The target is a DinB family protein from Streptomyces varsoviensis. Its binding site is mostly helical, with some loop residues, and offers a mix of nonpolar surface and arginine side chains to a 71-residue minibinder.

Target sequence: MAELPARCRGLLAGHTGYERHPDLGWTPAGYVSHITDNLRNWAERLAGARLSGAVDVPGYDPDLVAEGRSYNRIAPAAALWSLERAADAWASSVTAALDAGTVLRHAERGAQRAEDVARNNAHDGHHHLWDIQRILRYAGRPKV

Starting binder: SAKEMLEKLKKLVKEMAEFLGFDADDIPEGLDAEQLAFAVGNLMPGEAGIKFVQKVLKKIEEIEEEEEEES

Here is the predicted structure of the unmutated complex.
Amino acid sequence: MAELPARCRGLLAGHTGYERHPDLGWTPAGYVSHITDNLRNWAERLAGARLSGAVDVPGYDPDLVAEGRSYNRIAPAAALWSLERAADAWASSVTAALDAGTVLRHAERGAQRAEDVARNNAHDGHHHLWDIQRILRYAGRPKV
Amino acid sequence: SAKEMLEKLKKLVKEMAEFLGFDADDIPEGLDAEQLAFAVGNLMPGEAGIKFVQKVLKKIEEIEEEEEEES
């Protein structure tokens, strides 16, 4: 997880960050912002569960969040700065949750241990690196 | 002037970042008030971040409308 912001920065280097792929809903900088939202939300859920005991963890609609947070309008530099801060806060919340043996309940996933949450968050973040790469490869193709 | 008012707004957004516990000095240079609001709002939970961004965007619009009317 610690290398994820640096990998995003490397992928976006030399690109506008506003590129689009017809099958994907957001720009590369938008996907960076989505990773930020996911890490921030999970850091809060882990902290809430640790400090309050068992906590219901509702799902959210990522398209509504993307619209509300302007994923398609954010510049790479702004998105990357936010991601770096959110990743640091996430790491702190994961560490605290692991030390406490925190367990969460997710509406769709059931009971989760903090280490399972952290593993899933890392996997999801790396999946979105793939989304960014797909957009950038498509945008770099010759137009006919 | 609108330029001075926009710079004051950027400073206020940076102060919000510090209030949230982040170092405003490491924010990339060259971001306008809109991009600063996006960056800082992304660190705020849920609806609060969305409302913060909307408030800053409305203020930018008001500053720019006042400049147009004076022209």

All structures and binding effects here are computed from modelled interfaces, and none is measured. Each variant carries mutations in the binder and is compared with the incumbent, the best design up to that point.

## Variant 1: E34->D

What is the predicted net effect of E34->D on binding?

Result: Essentially none, and the incumbent stays. In the binder's second helix, E34 forms a salt bridge with target R73. Aspartate keeps the charge but, one carbon shorter, only grazes that arginine. Binder I50 also loses contact with target R69. Neither contact appears essential here.

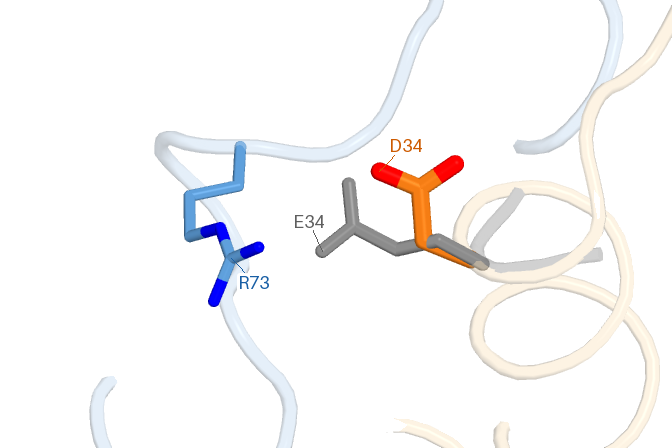
E34->D beside target R73, with the old side chain gray, the new one orange and target residues blue. The close-ups each come from a single predicted structure, whose polar contacts are dashed; the description keeps to bonds found in a majority of the models.

## Variant 2: L31->K + G49->T

How does L31->K + G49->T alter the modelled interaction?

Result: It is greatly diminished. Loop residue L31 rests on target A78, while G49 in the third helix hardly reaches target R69. The variant has no reliably placed complex. A charge on a nonpolar patch or added bulk at the glycine could be responsible.

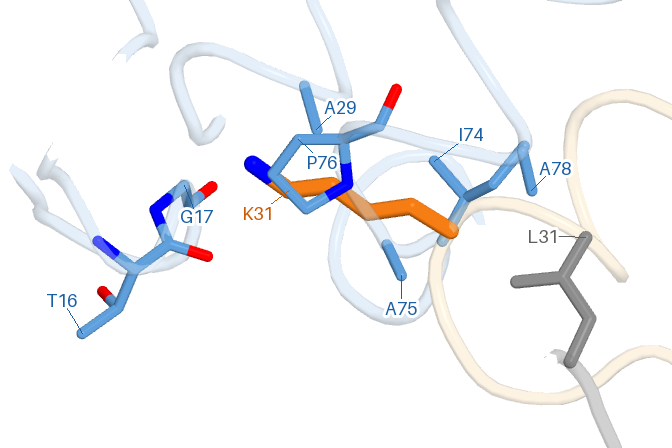
L31->K, overlaid on the earlier design's pose, near target I74, A75, P76 and A78.

## Variant 3: M44->Q + I50->Y

What would you expect M44->Q + I50->Y to do to binding strength?

Result: Probably weaken it severely. The loop backbone at M44 hydrogen-bonds to target R40 and R69, and I50 in the third helix lies against target G68 and R69. Afterwards, Q44 merely brushes R40 and Y50 brushes G68. Both attachments fade, so neither mutation can be singled out.

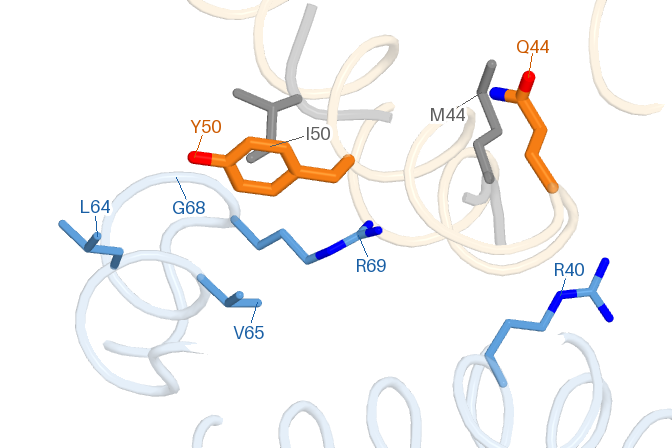
M44->Q + I50->Y with target R40, L64, V65, G68 and R69.

## Variant 4: V40->Y

Would you expect V40->Y to help the binder engage the target?

Result: No, it should hinder engagement. V40, in the second helix, sits at the fringe of target W81 and S82. Tyrosine reaches W81 properly, but binder F22 loses its packing on target W81 and R85. The new ring may gain its place at a neighbor's expense.

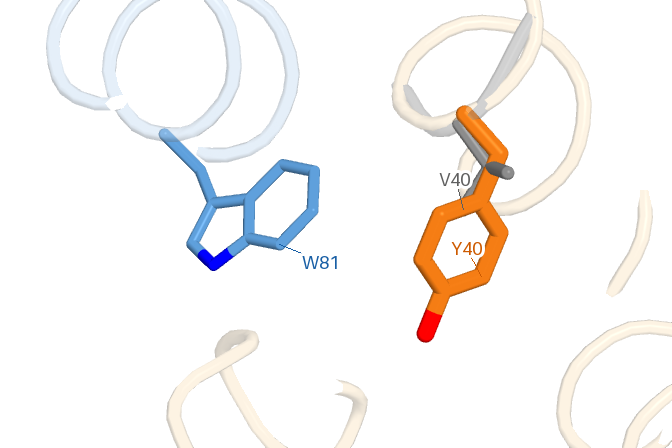
V40->Y beside target W81.

## Variant 5: F22->E + L31->I

What net change in binding is predicted for F22->E + L31->I?

Result: A net loss. Both loop positions keep their partners: E22 still lies on target W81 and R85, and I31 adds target A77 to A78. Binder N42 gains contacts with target S33 and T36, while binder L43 leaves target A86 and binder I50 leaves target R69. This reshuffling does not reveal which mutation is costly.

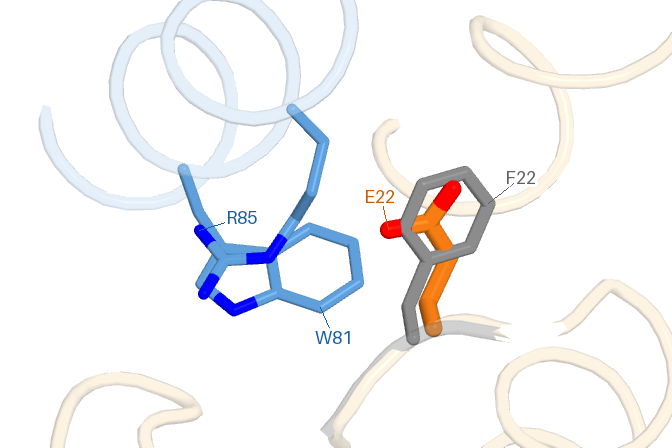
F22->E with target W81 and R85.

## Variant 6: F38->V

How does F38->V change the computed interaction?

Result: It is diminished. From the second helix, the F38 ring spans target S70, R73 and I74. Valine keeps S70 and I74 but misses R73, suggesting that a small hydrophobic group cannot cover this patch as a broad ring does.

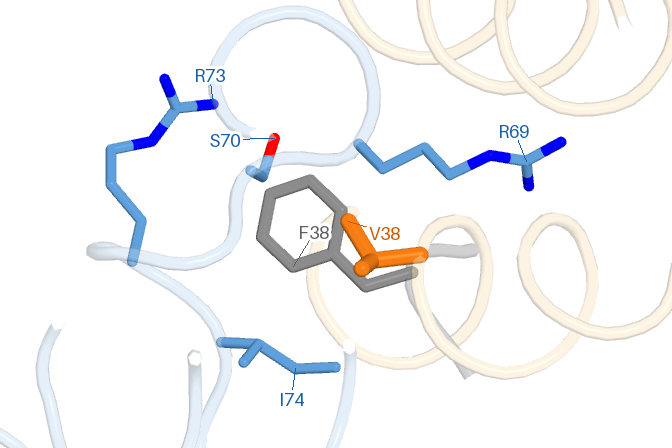
F38->V among target R69, S70, R73 and I74.

## Variant 7: I27->L

What, if anything, should I27->L do to binding strength?

Result: Probably strengthen it, and this variant becomes the incumbent. The loop residue packs against target W81 both before and after, so the contacts alone do not explain the gain. Leucine branches farther from the backbone and may fit the tryptophan ring more comfortably.

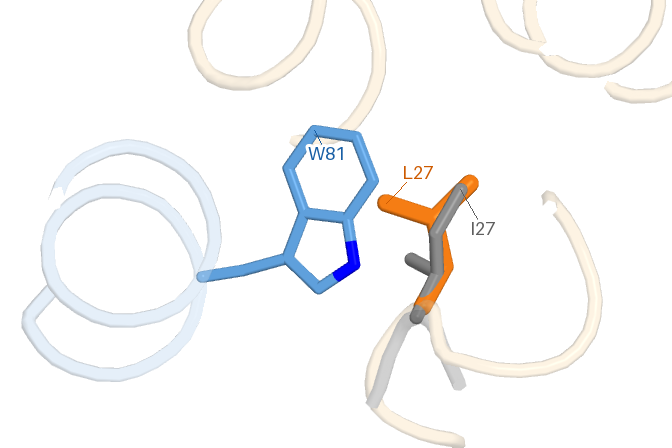
I27->L against target W81.

## Variant 8: D26->Y + P45->T

Should D26->Y + P45->T help the binder engage?

Result: No, it should hinder engagement badly. Loop residue D26 makes a backbone hydrogen bond to target W81 and a salt bridge with target R85, and tyrosine loses both. Loop position 45 stays marginal to target R40 and R69, but neighboring binder G46 loses its backbone bond to R69. Either mutation could contribute.

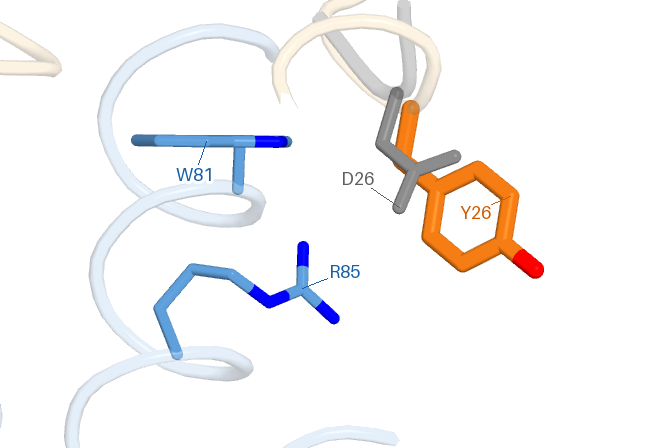
D26->Y near target W81 and R85.

## Variant 9: L27->V

What is the computed net effect of L27->V?

Result: A net loss in binding. Valine still touches target W81, but binder F22 no longer does. Since leucine outperforms both isoleucine and valine, this loop position seems to prefer a side chain with reach and no branching next to the backbone.

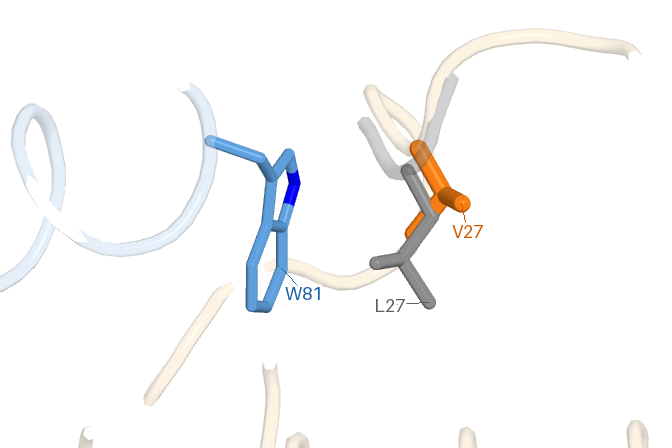
L27->V against target W81.

## Variant 10: F38->T

How does F38->T alter the predicted interaction?

Result: It is diminished. Threonine retains only target I74, giving up target S70 and R73. Its hydroxyl finds no hydrogen bond across the interface. As with valine, the likely problem is the missing aromatic surface.

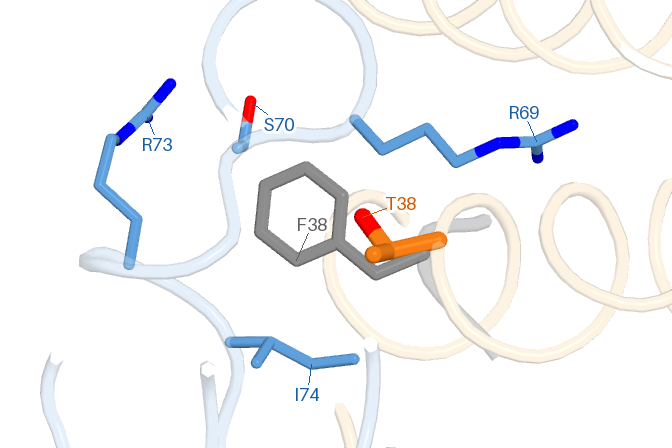
F38->T among target R69, S70, R73 and I74.

## Variant 11: I50->F

What would you expect I50->F to do to binding strength?

Result: Probably nothing, so the incumbent is kept. Isoleucine contacts target G68 and R69, whereas phenylalanine contacts only G68. Glycine leaves the target helix exposed, and a flat ring may cover it well enough to compensate.

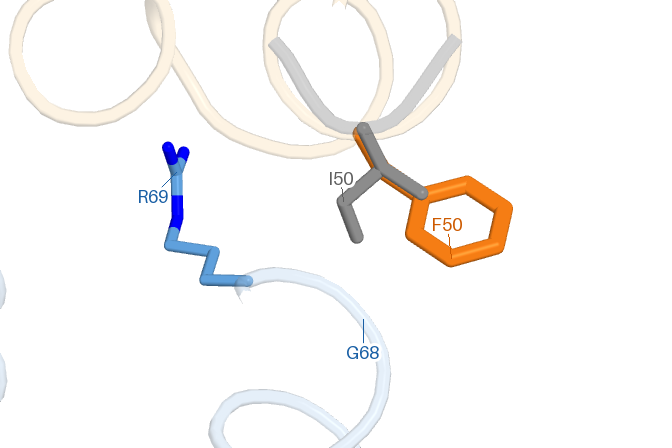
I50->F beside target G68 and R69.

## Variant 12: L31->F

Would you expect L31->F to aid engagement?

Result: No, it should hinder it. Phenylalanine keeps leucine's contact with target A78 and adds target A77. The extra contact does not explain a loss, though a rigid ring may sit awkwardly between the binder loop and these alanines.

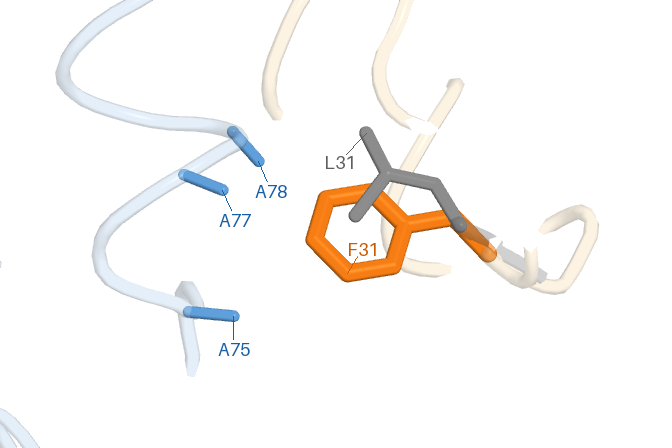
L31->F near target A75, A77 and A78.

## Variant 13: L43->Q

What net effect on binding is predicted for L43->Q?

Result: A net loss. L43, in the second helix, nestles among target W81, S82, R85 and A86. Glutamine drops A86 and hydrogen-bonds to the S82 backbone. Target R69 gains a bond to binder N42 but loses one to binder G46. The new bonds apparently cannot repay the cost of putting a polar amide in leucine's place.

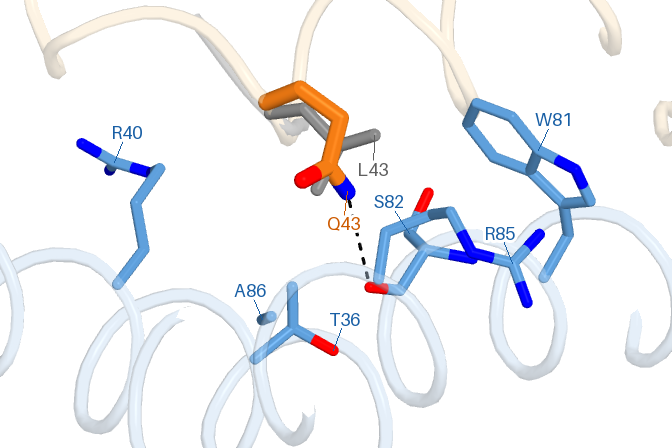
L43->Q among target R40, W81, S82, R85 and A86.

## Variant 14: Q35->E

How does Q35->E affect the modelled interaction?

Result: It is greatly diminished. Q35, in the second helix, hydrogen-bonds to the backbone of target R73 and A75 and packs against target I74 and A75. With glutamate, no dependable pose emerges. The shape is similar, but glutamate cannot donate a hydrogen bond, and its charge would plausibly clash with backbone oxygens.

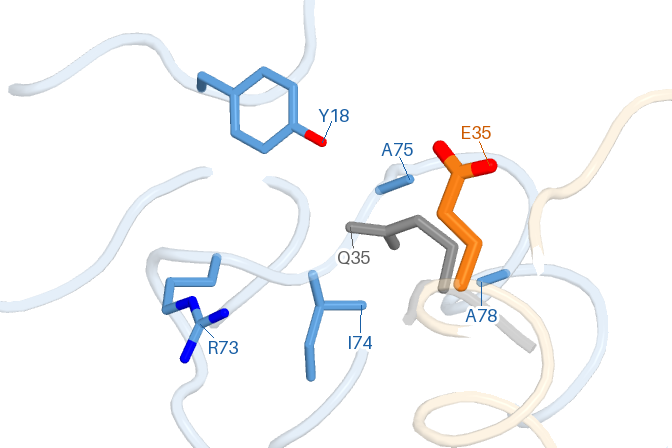
Q35->E near target Y18, R73, I74, A75 and A78.

## Variant 15: L43->E

What should L43->E do to the strength of binding?

Result: Probably weaken it sharply. Glutamate forms salt bridges with target R40 and R85 and stays on target W81, but leaves target S82 and A86. Binder N42 gains a bond to target R69. However, binder D26 loses its bridge to R85, and binder A39 loses target A78 and S82. The charge seems to disrupt a spot better suited to hydrophobic packing.

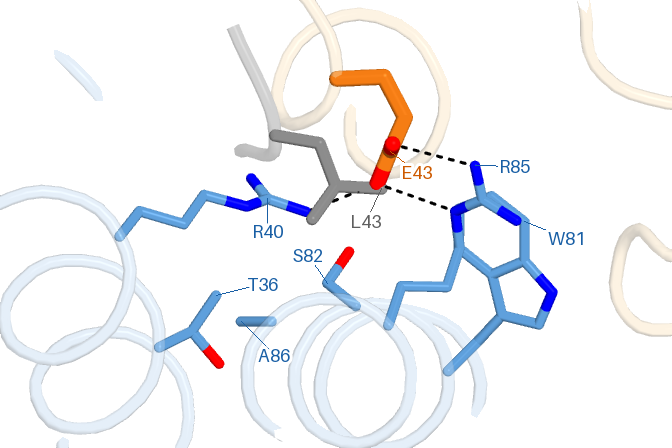
L43->E among target R40, W81, S82, R85 and A86.

## Variant 16: D26->S + G46->T

Would you expect D26->S + G46->T to help the binder engage?

Result: Yes, it should help, and both mutations join the incumbent. S26 keeps the backbone bond to target W81 and replaces the salt bridge with hydrogen bonds to W81 and target R85. In the third helix, G46 offers only a backbone bond to target R69, whereas threonine bonds to target R40 and R69 and packs on target V65. Both small hydroxyl side chains find partners, but their contributions cannot be separated.

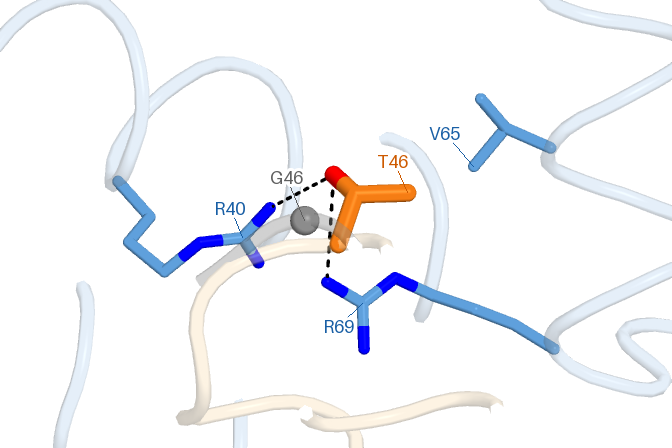
G46->T with target R40, V65 and R69.

## Variant 17: F22->Q

What is the predicted net effect of F22->Q?

Result: A net gain in binding, making this the incumbent. Glutamine lies on target W81 and R85 as phenylalanine did. Target R69 gains contacts with binder N42 and I50 but loses its bond to binder T46, while N42 leaves target T36 and binder L43 leaves target A86. These mixed shifts give no clear cause, though a neutral polar group may suit the arginine's surroundings.

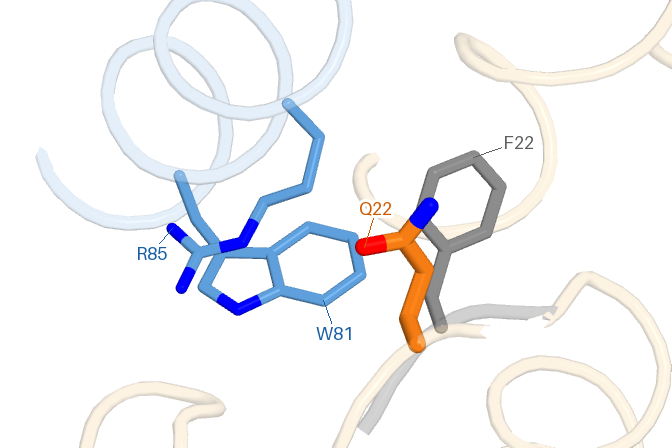
F22->Q with target W81 and R85.

## Variant 18: I50->L

How does I50->L alter the computed interaction?

Result: It is diminished. Leucine keeps the contacts with target G68 and R69, but binder T46, a helical turn away, loses its packing on target V65. The different branching may shift how the third helix sits.

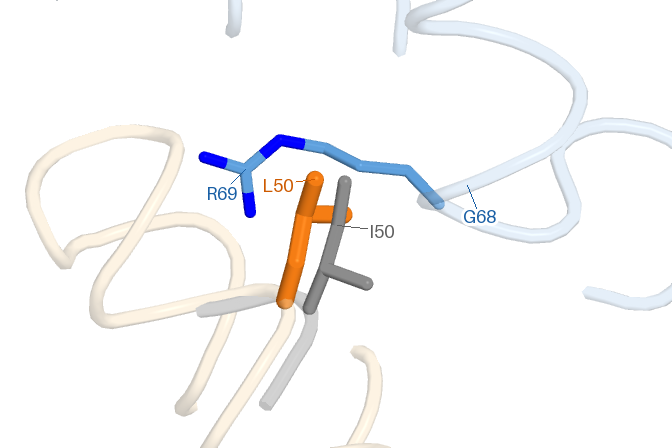
I50->L beside target G68 and R69.

## Variant 19: L31->N

What would you expect L31->N to do to binding strength?

Result: Probably weaken it. Leucine's packing on target A78 gives way to glancing contact with target A75, A77 and A78. Alanine side chains offer an amide no hydrogen bonds. With phenylalanine also faring worse, both shape and hydrophobicity seem to matter.

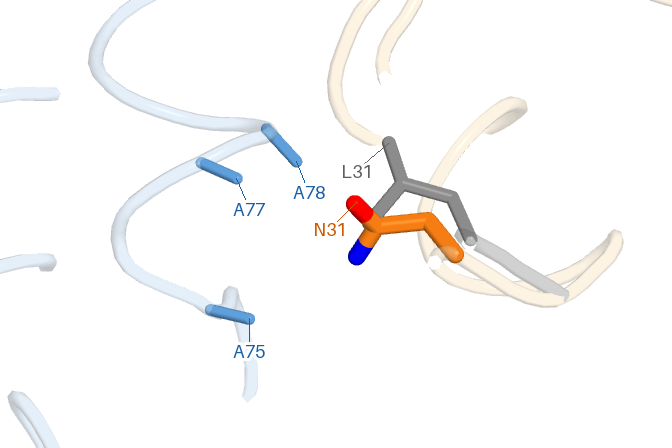
L31->N near target A75, A77 and A78.

## The final design

The best design carries F22->Q + D26->S + I27->L + G46->T. It is predicted to bind far better than the starting binder, with a confidently modelled interface.

Final binder: SAKEMLEKLKKLVKEMAEFLGQDADSLPEGLDAEQLAFAVGNLMPTEAGIKFVQKVLKKIEEIEEEEEEES

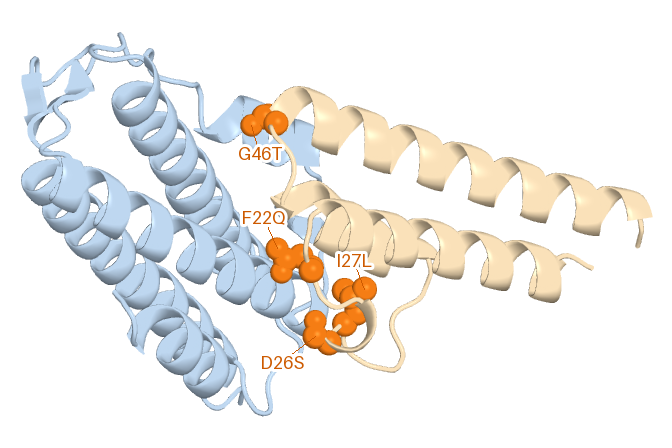
The final complex, with the target pale blue, the binder pale orange and the side chains that differ from the start as orange spheres.

## What this target wants

The predictions favor a nonpolar center built around the binder's second helix. Binder F38 supplies a broad ring over target S70, R73 and I74, while binder L43 lies against target W81, S82 and R85. Binder Q35 provides a neutral amide for the backbone of target R73 and A75. In the preceding loop, leucine is preferred at position 27, against target W81, and at position 31, against target A78.

Near the target's arginines, the predictions favor neutral polar side chains: binder Q22 and S26 beside R85, and binder T46 beside R40, with the last two supported only as a pair. The binder backbone at G41, N42 and M44 also bonds to target R40 or R69. Binder position 34 tolerates either acid, and position 50 accepts isoleucine or phenylalanine, though leucine fares worse in the later design.

The changes to avoid, by these predictions, are glutamate at binder position 35 or 43, polar replacements for L31 or L43, small residues at 38, valine at 27, and the aromatic rings tried at 31 and 40. An added salt bridge or contact is no guarantee of a gain, especially when it disturbs its neighbors.